A tyrosine borders a hydrophobic patch of phenylalanine and methionine side chains on the target, a carboxymuconolactone decarboxylase family protein from Alphaproteobacteria. The binder is a helical miniprotein of 66 residues. All structures and binding outcomes here are model predictions, and experiments might show otherwise.

Target sequence: MAHISQIDYETSSPEIRAAFDEETRLRGAPTNMKRTLLHSVPAHKAYMEWYSLRDVVVPFLGKRAFSVFAYAISSQNDCLLCTTFFRKALIDQGLSPESFEPTADEDLLIAFGRAIARHYEGVDPALWERVRARYSETEIVNLVAFAGLMVATNLFNNVVQVSVDDQLKDYLKA

Starting binder: MEALDRLLRQIDALDKDSPDYGLRAQALLQAYADEAGGDAATDYDFSRMFPGTVEELVEVFRRRAQ

Backbone model:
């Protein structure tokens, strides 16, 4: 039960309708989160701009490790919507999310993603040594910045209790 | 390859200036991704969550057809 309604197109202001129409034209049917964000056109725009970091991170991680990293962050924050999305992404890549064997790089990314999600506890210096040994400073900045987007997405969806999109319901964890 | 060529012809037939272009393109891309699986399904997943426009995903698939 979401605390904030999704916009109702028919009763929305012309500004919100225009933003909805543009999102739809560019990216297809807006997700539940986007329909909630669109109560504020500026908030929707800010999140869309941040999502572009996928295009910087995926090239050096690869699609599988990227999904594993994002899943680790989202599961640490207990975000049902986001974990369901990345669960689907892992399944579509031929993995069993509950039982796949992580690579050494993926073990590191899981540890780092979880530590970022729990940043208020501090990040273990030994973990930082492993991360700096594997990734360049530019890569680390992109990982942390993308993880910040995932945390912000997890936070929005959790605080508002945005419902899982209908298209994802078959991928809910039992 | 035939499914991919069919997808691209269907996409090329759409009116890119129409307000429902994104909806129609998304439906075609989703159907192709479901049929093809693998990399196509993954690319579709990422475009749905993260920044890709439907036109950017079409371009990914167009390059794959060459």
């Amino acid at each position: 039960m979401a605390h904030i309604s999704q916009i109702d197109y028919e009763t929305s202001s012309p500004e919100i309708r225009a933003a909805f129409d543009e999102e739809t034209r560019l990216r297809g049917a807006p997700t539940n989160m986007k329909r909630t964000l669109l109560h504020s056109v500026p908030a929707h725009k800010a999140y869309m701009e941040w999502y572009s970091l996928r295009d910087v991170v995926v090239p050096f991680l690869g699609k599988r490790a990227f999904s594993v990293f994002a899943y680790a962050i989202s599961s640490q924050n207990d975000c049902l919507l986001c974990t369901t999305f990345f669960r689907k992404a892992l399944i579509d890549q031929g993995l069993s999310p509950e039982s796949f064997e992580p690579t050494a790089d993926e073990d590191l990314l899981i540890a780092f993603g979880r530590a970022i999600a729990r940043h208020y506890e501090g990040v273990d210096p030994a973990l930082w040594e492993r991360v700096r040994a594997r990734y360049s400073e530019t890569e680390i900045v992109n990982l942390v910045a993308f993880a910040g987007l995932m945390v912000a997405t997890n936070l929005f969806n959790n605080v508002v209790q945005v419902s899982v999109d209908d298209q994802l319901k078959d991928y809910l964890k039992a | 390859m035939e499914a991919l060529d069919r997808l691209l012809r269907q996409i090329d037939a759409l009116d890119k200036d129409s307000p429902d272009y994104g909806l129609r393109a998304q439906a075609l891309l989703q159907a192709y991704a479901d049929e093809a699986g693998g990399d196509a399904a993954t690319d579709y997943d990422f475009s749905r969550m993260f920044p890709g426009t439907v036109e950017e995903l079409v371009e990914v698939f167009r390059r794959r057809a060459q």

That tyrosine is the target's Y51, and the patch includes its F66, F85, F86, F146 and M150. The binder's third helix lies across this surface, while its second and fourth helices meet the target's T24–A29 stretch. Every replacement is made in the binder, and each mutant is compared with the current lead, initially the starting design.

## Mutant 1: D45→A

Binder D45, in helix 3, forms a salt bridge with target K88 and packs against A89, near the like-charged D92. With alanine there, the design is far less likely to bind, by the model. A45 touches target D92, and contacts shift elsewhere, with binder F46 losing its backbone hydrogen bond to target R54. The salt bridge probably matters more than any repulsion from D92.

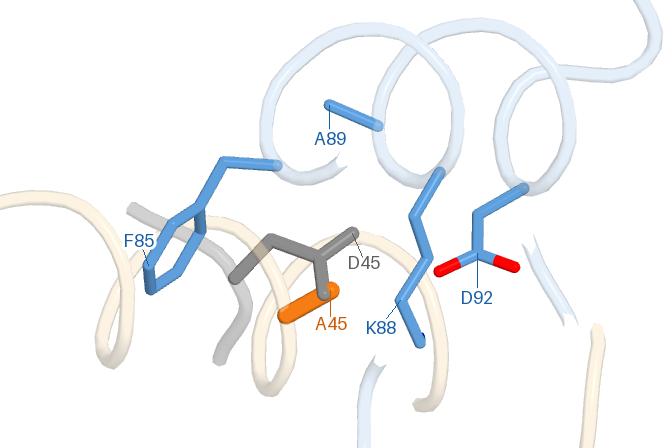
D45→A beside target K88, A89 and D92, with the old side chain gray, the new one orange and target residues blue. Dashes in these pictures mark polar contacts in a single prediction; a bond that most other predictions lack is treated as absent in the text.

## Mutant 2: F46→P

Binder F46, also in helix 3, rests against target V58, K63 and F66, and its backbone hydrogen-bonds to R54. The model rates the proline mutant much less likely to bind and finds no reliable pose. Proline lacks the amide hydrogen a helix needs, so it plausibly distorts this segment as well as removing a large nonpolar side chain.

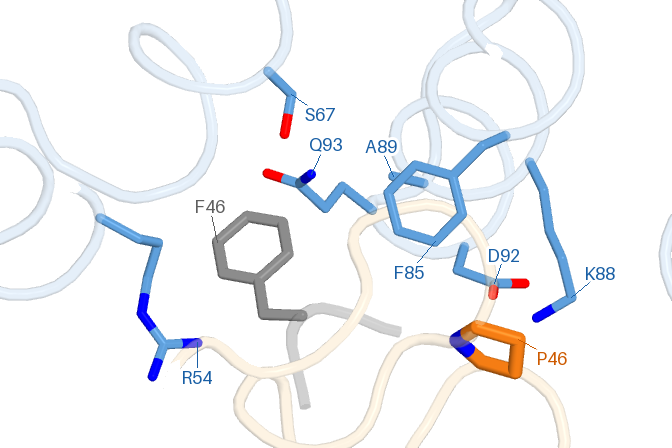
F46→P laid onto the earlier design's pose, with target R54, S67 and F85 among the residues drawn.

## Mutant 3: G38→Y + F46→Q

Binder G38, in a loop, only grazes target D92, while F46 covers target V58, K63 and F66. Predicted binding becomes far less likely, and the complex has no dependable arrangement. Glutamine may be too polar for the surface at F66, or the loop may need glycine's flexibility; the pair does not separate these effects.

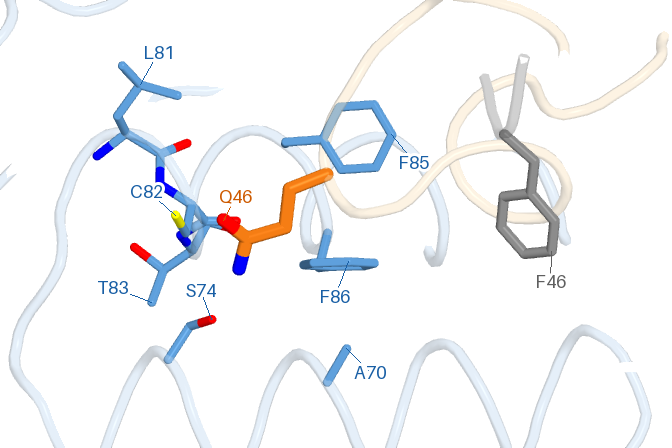
F46→Q superposed on the earlier design's pose, near target C82, F85 and F86.

## Mutant 4: L23→V + T53→Q

Binder L23, in helix 2, lies against target T24 and A29, and the loop residue T53 against target L26. This mutant is much less likely to bind, by the model, which cannot place it with confidence. Valine is shorter and less suited to helices than leucine, and glutamine may fit the loop poorly. Either could be responsible.

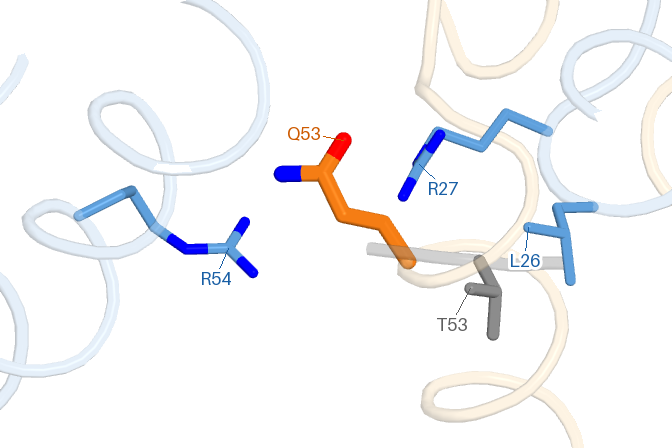
T53→Q laid onto the earlier design's pose, beside target L26, R27 and R54.

## Mutant 5: F46→L + R48→I

Both positions lie in binder helix 3: F46 contacts target V58, K63 and F66, and R48 hydrogen-bonds to the backbone of target R27 and A29. The model finds this mutant more likely to bind, and it becomes the current lead.

L46 keeps the contacts with target K63 and F66, and I48 now packs against target F85. Binder Q26 gains a hydrogen bond to the backbone of target R27, while binder P51 loses its own bond to that residue. Extending the nonpolar face toward F85 is a plausible benefit, although neither replacement is tested alone.

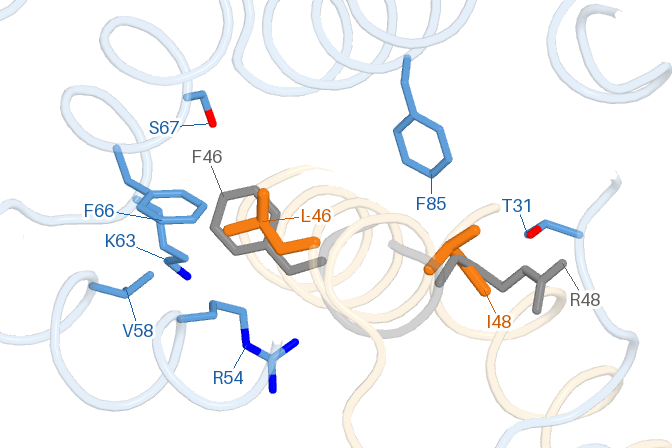
F46→L + R48→I, with target R54, V58, K63, F66 and F85.

## Mutant 6: L23→H

Binder L23 packs against target T24 and A29. Histidine leaves the design less likely to bind, by the model. H23 only skims target T24, G28 and A29, which suggests that its rigid, polar ring fits this spot less well than leucine does.

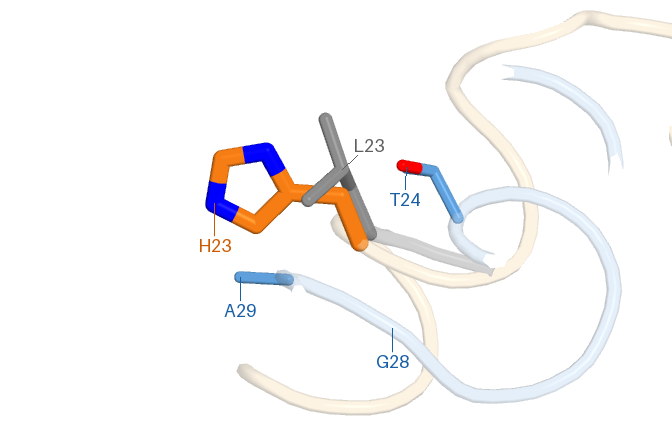
L23→H facing target T24, G28 and A29.

## Mutant 7: P51→S

Binder P51, in the loop after helix 3, touches target R27, K34, M48 and Y51. With serine, the modelled likelihood of binding rises, and this mutant takes over as the current lead.

S51 stays against target Y51, hydrogen-bonds to K34 and restores the backbone hydrogen bond to R27. Binder E56 also gains a salt bridge with target R54. Removing the proline ring may let the loop settle into a better position for these polar contacts.

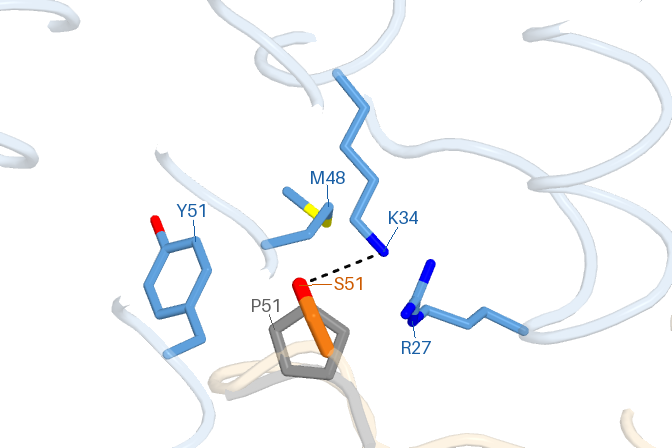
P51→S among target R27, K34, M48 and Y51.

## Mutant 8: F50→D

Binder F50, at the end of helix 3, is surrounded by target Y51, R54, F66, F86, F146 and M150. The aspartate mutant is far less likely to bind, by the model, and has no credible pose. The likely cause is that a small charged group neither fills this largely aromatic pocket nor tolerates burial in it, even with target R54 nearby.

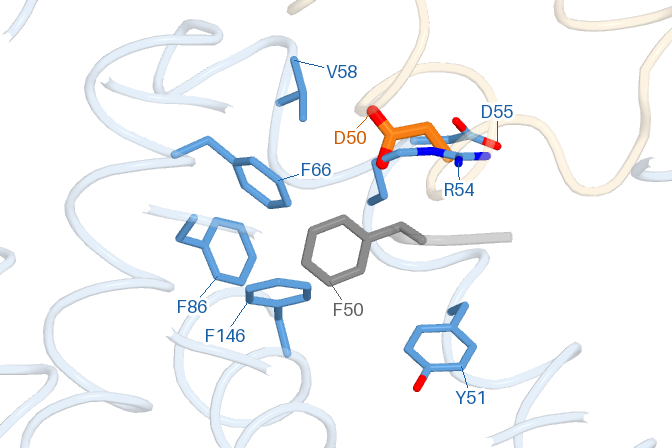
F50→D placed on the earlier design's pose, with target Y51, R54, F66, F86 and F146.

## Mutant 9: D45→A

This replacement is now made in the current lead, where binder D45 still pairs with target K88 and touches A89. The model judges the mutant less likely to bind. A45 retains only the contact with A89. The loss is milder than in mutant 1, but both results point to the value of the salt bridge.

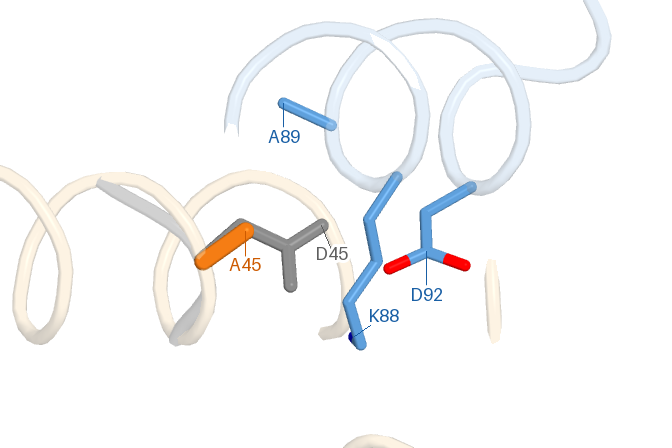
D45→A next to target K88, A89 and D92.

## Mutant 10: S47→D + V54→D

Binder S47, in helix 3, makes only glancing contact with target R54. Binder V54, in helix 4, packs against target R27 and shares a backbone-to-backbone hydrogen bond with target L26. Binding is predicted to be much less likely, with no trustworthy pose. Although both positions lie near target arginines, the new charges may be costly to bury or may unsettle the binder's helices. Their separate effects are unknown.

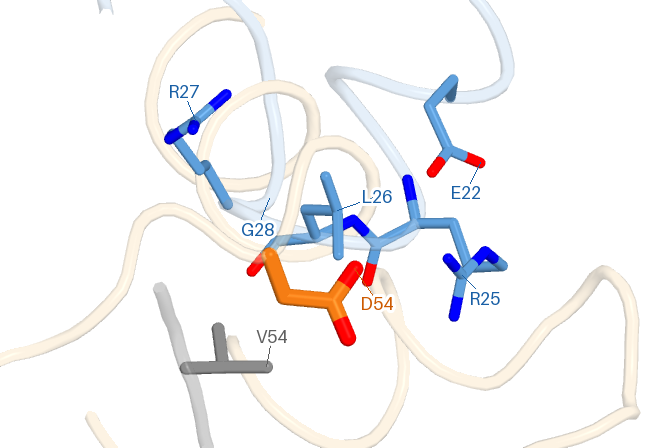
V54→D laid onto the earlier design's pose, near target R25, L26 and R27.

## Mutant 11: Q26→L + M49→Q

Binder Q26, in helix 2, hydrogen-bonds to the backbone of target R27 and A29 and touches G28. Binder M49, in helix 3, lies against target C82, F85 and F86. By the model, the pair makes binding far less likely and leaves the pose unresolved. Leucine cannot make the side-chain hydrogen bonds, and glutamine brings a polar amide to a nonpolar surface, so either mismatch could explain the result.

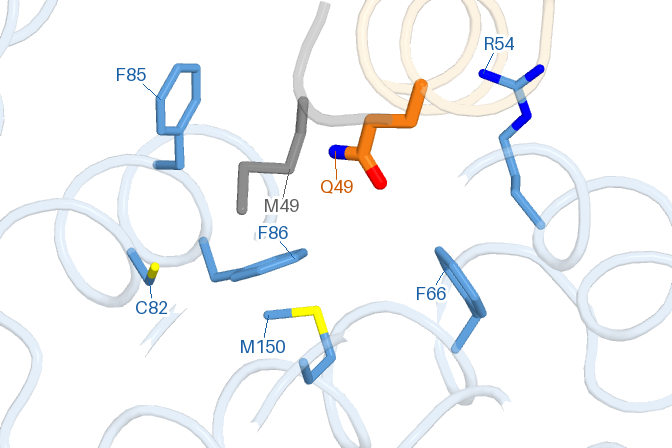
M49→Q overlaid on the earlier design's pose, with target C82, F85 and F86.

## Mutant 12: D45→P

Binder D45 links helix 3 to target K88 and sits against A89. Proline sharply lowers the predicted likelihood of binding, and no convincing pose emerges. This is a larger loss than alanine causes in the same lead, probably because proline disturbs the helix in addition to removing the charge.

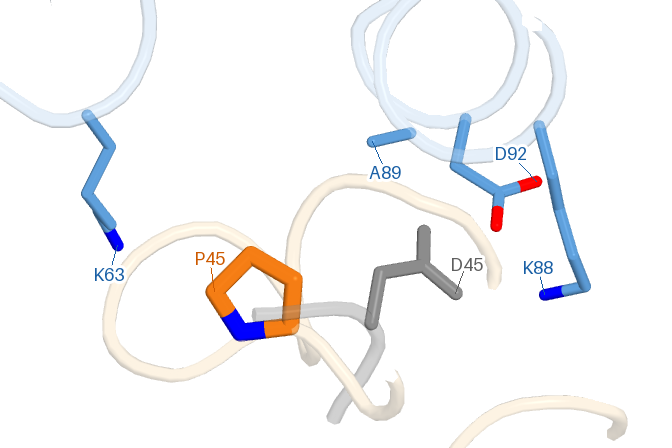
D45→P laid onto the earlier design's pose, near target K88, A89 and D92.

## Mutant 13: S51→G

Binder S51 hydrogen-bonds to target K34, touches Y51 and bonds through its backbone to R27. The glycine mutant is about as likely to bind, by the model, and the current lead is retained. G51 keeps only the backbone bond. Serine's side chain thus appears dispensable, and the gain in mutant 7 more probably reflects a loop freed from proline.

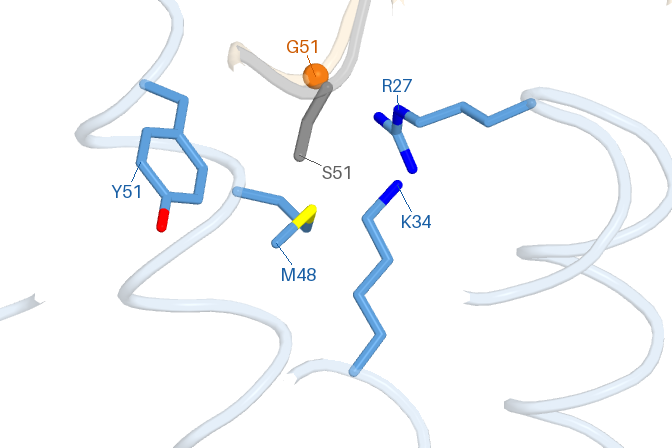
S51→G with target R27, K34, M48 and Y51.

## Mutant 14: A41→Y + L46→M

In binder helix 3, A41 touches target D92, and L46 packs against target K63 and F66. The model ranks this mutant as less likely to bind. Both new residues keep those contacts, and M46 adds a backbone hydrogen bond to target R54, but binder I48 loses target F85. The larger side chains may shift the helix, though the contacts do not show which replacement is at fault.

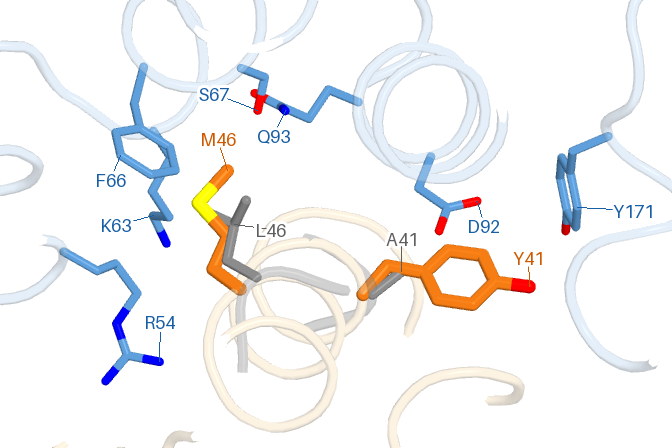
A41→Y + L46→M, with target R54, K63, F66 and D92.

## Mutant 15: T42→S + I48→G

Binder T42, in helix 3, rests on target K63 and Q93, and binder I48 on target F85. The resulting design is far less likely to bind, by the model. S42 touches target D92 instead, and G48 merely brushes target Y51 and R54. Binder Q26 also loses its bond to target R27, and binder M49 its contact with C82. Lost packing and glycine's tendency to loosen helices may both contribute.

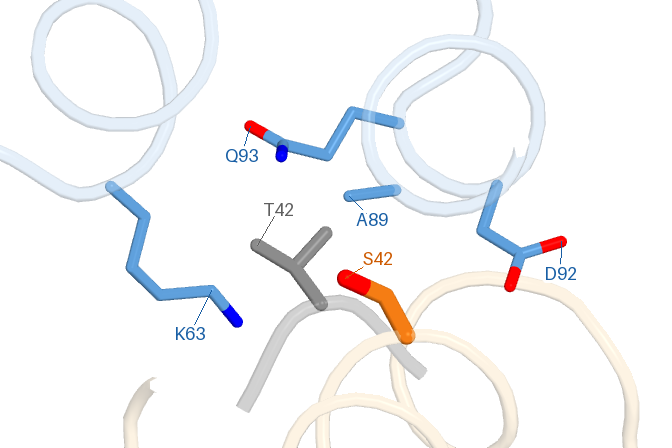
T42→S beside target K63, A89, D92 and Q93.

## Mutant 16: L23→Q + G52→S

Binder L23 packs against target T24, G28 and A29, while the loop residue G52 is barely within reach of target R27 and R54. The predicted likelihood of binding is essentially unchanged, so the current lead stays. Q23 makes only faint contact with leucine's partners, and S52 hydrogen-bonds to target R54. The new bond may offset the lost packing, or both replacements may be nearly neutral.

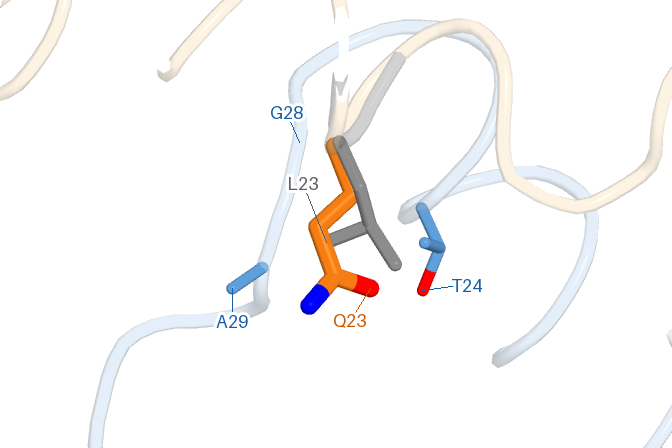
L23→Q opposite target T24, G28 and A29.

## Final design

The best design overall is mutant 7, carrying F46→L + R48→I + P51→S. By the model, it is far more likely to bind than the starting design, and its interface is predicted with confidence.

Final binder: MEALDRLLRQIDALDKDSPDYGLRAQALLQAYADEAGGDAATDYDLSIMFSGTVEELVEVFRRRAQ

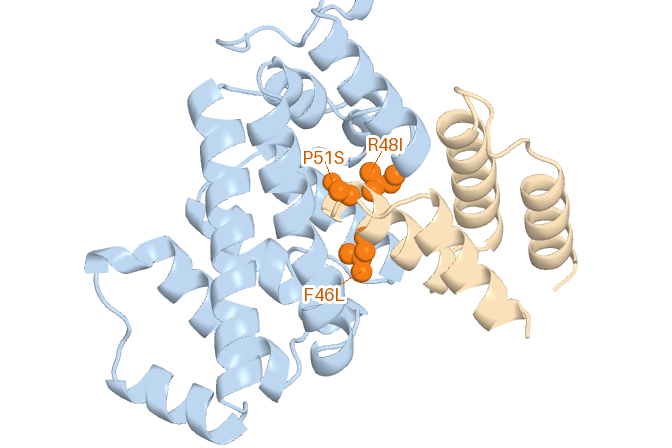
The final complex, with the target pale blue, the binder pale orange and the side chains that differ from the start as orange spheres.

## What the predictions favor

The predictions favor a nonpolar face on binder helix 3. F50 fills the pocket formed by target Y51, F66, F86, F146 and M150, flanked by L46 on target F66, I48 on F85 and M49 on C82, F85 and F86. The evidence for these flanking side chains comes mostly from paired replacements.

Polar contacts surround this core. An acidic residue at binder position 45, paired with target K88, has the clearest support. In the final model, binder D39 and D43 also pair with target K63, and binder E56 with target R54. Binder Q26 and the backbone of V54 hydrogen-bond to the target's L26–A29 backbone. At binder position 51, serine or glycine preserves the backbone bond to target R27, and at position 23 leucine fares better than histidine.

The predictions disfavor proline at binder positions 45, 46 and 51, loss of the charge at 45, and aspartate in place of F50. Less directly, they argue against glutamine at 46 or 49, glycine at 48, and aspartates at 47 and 54 together.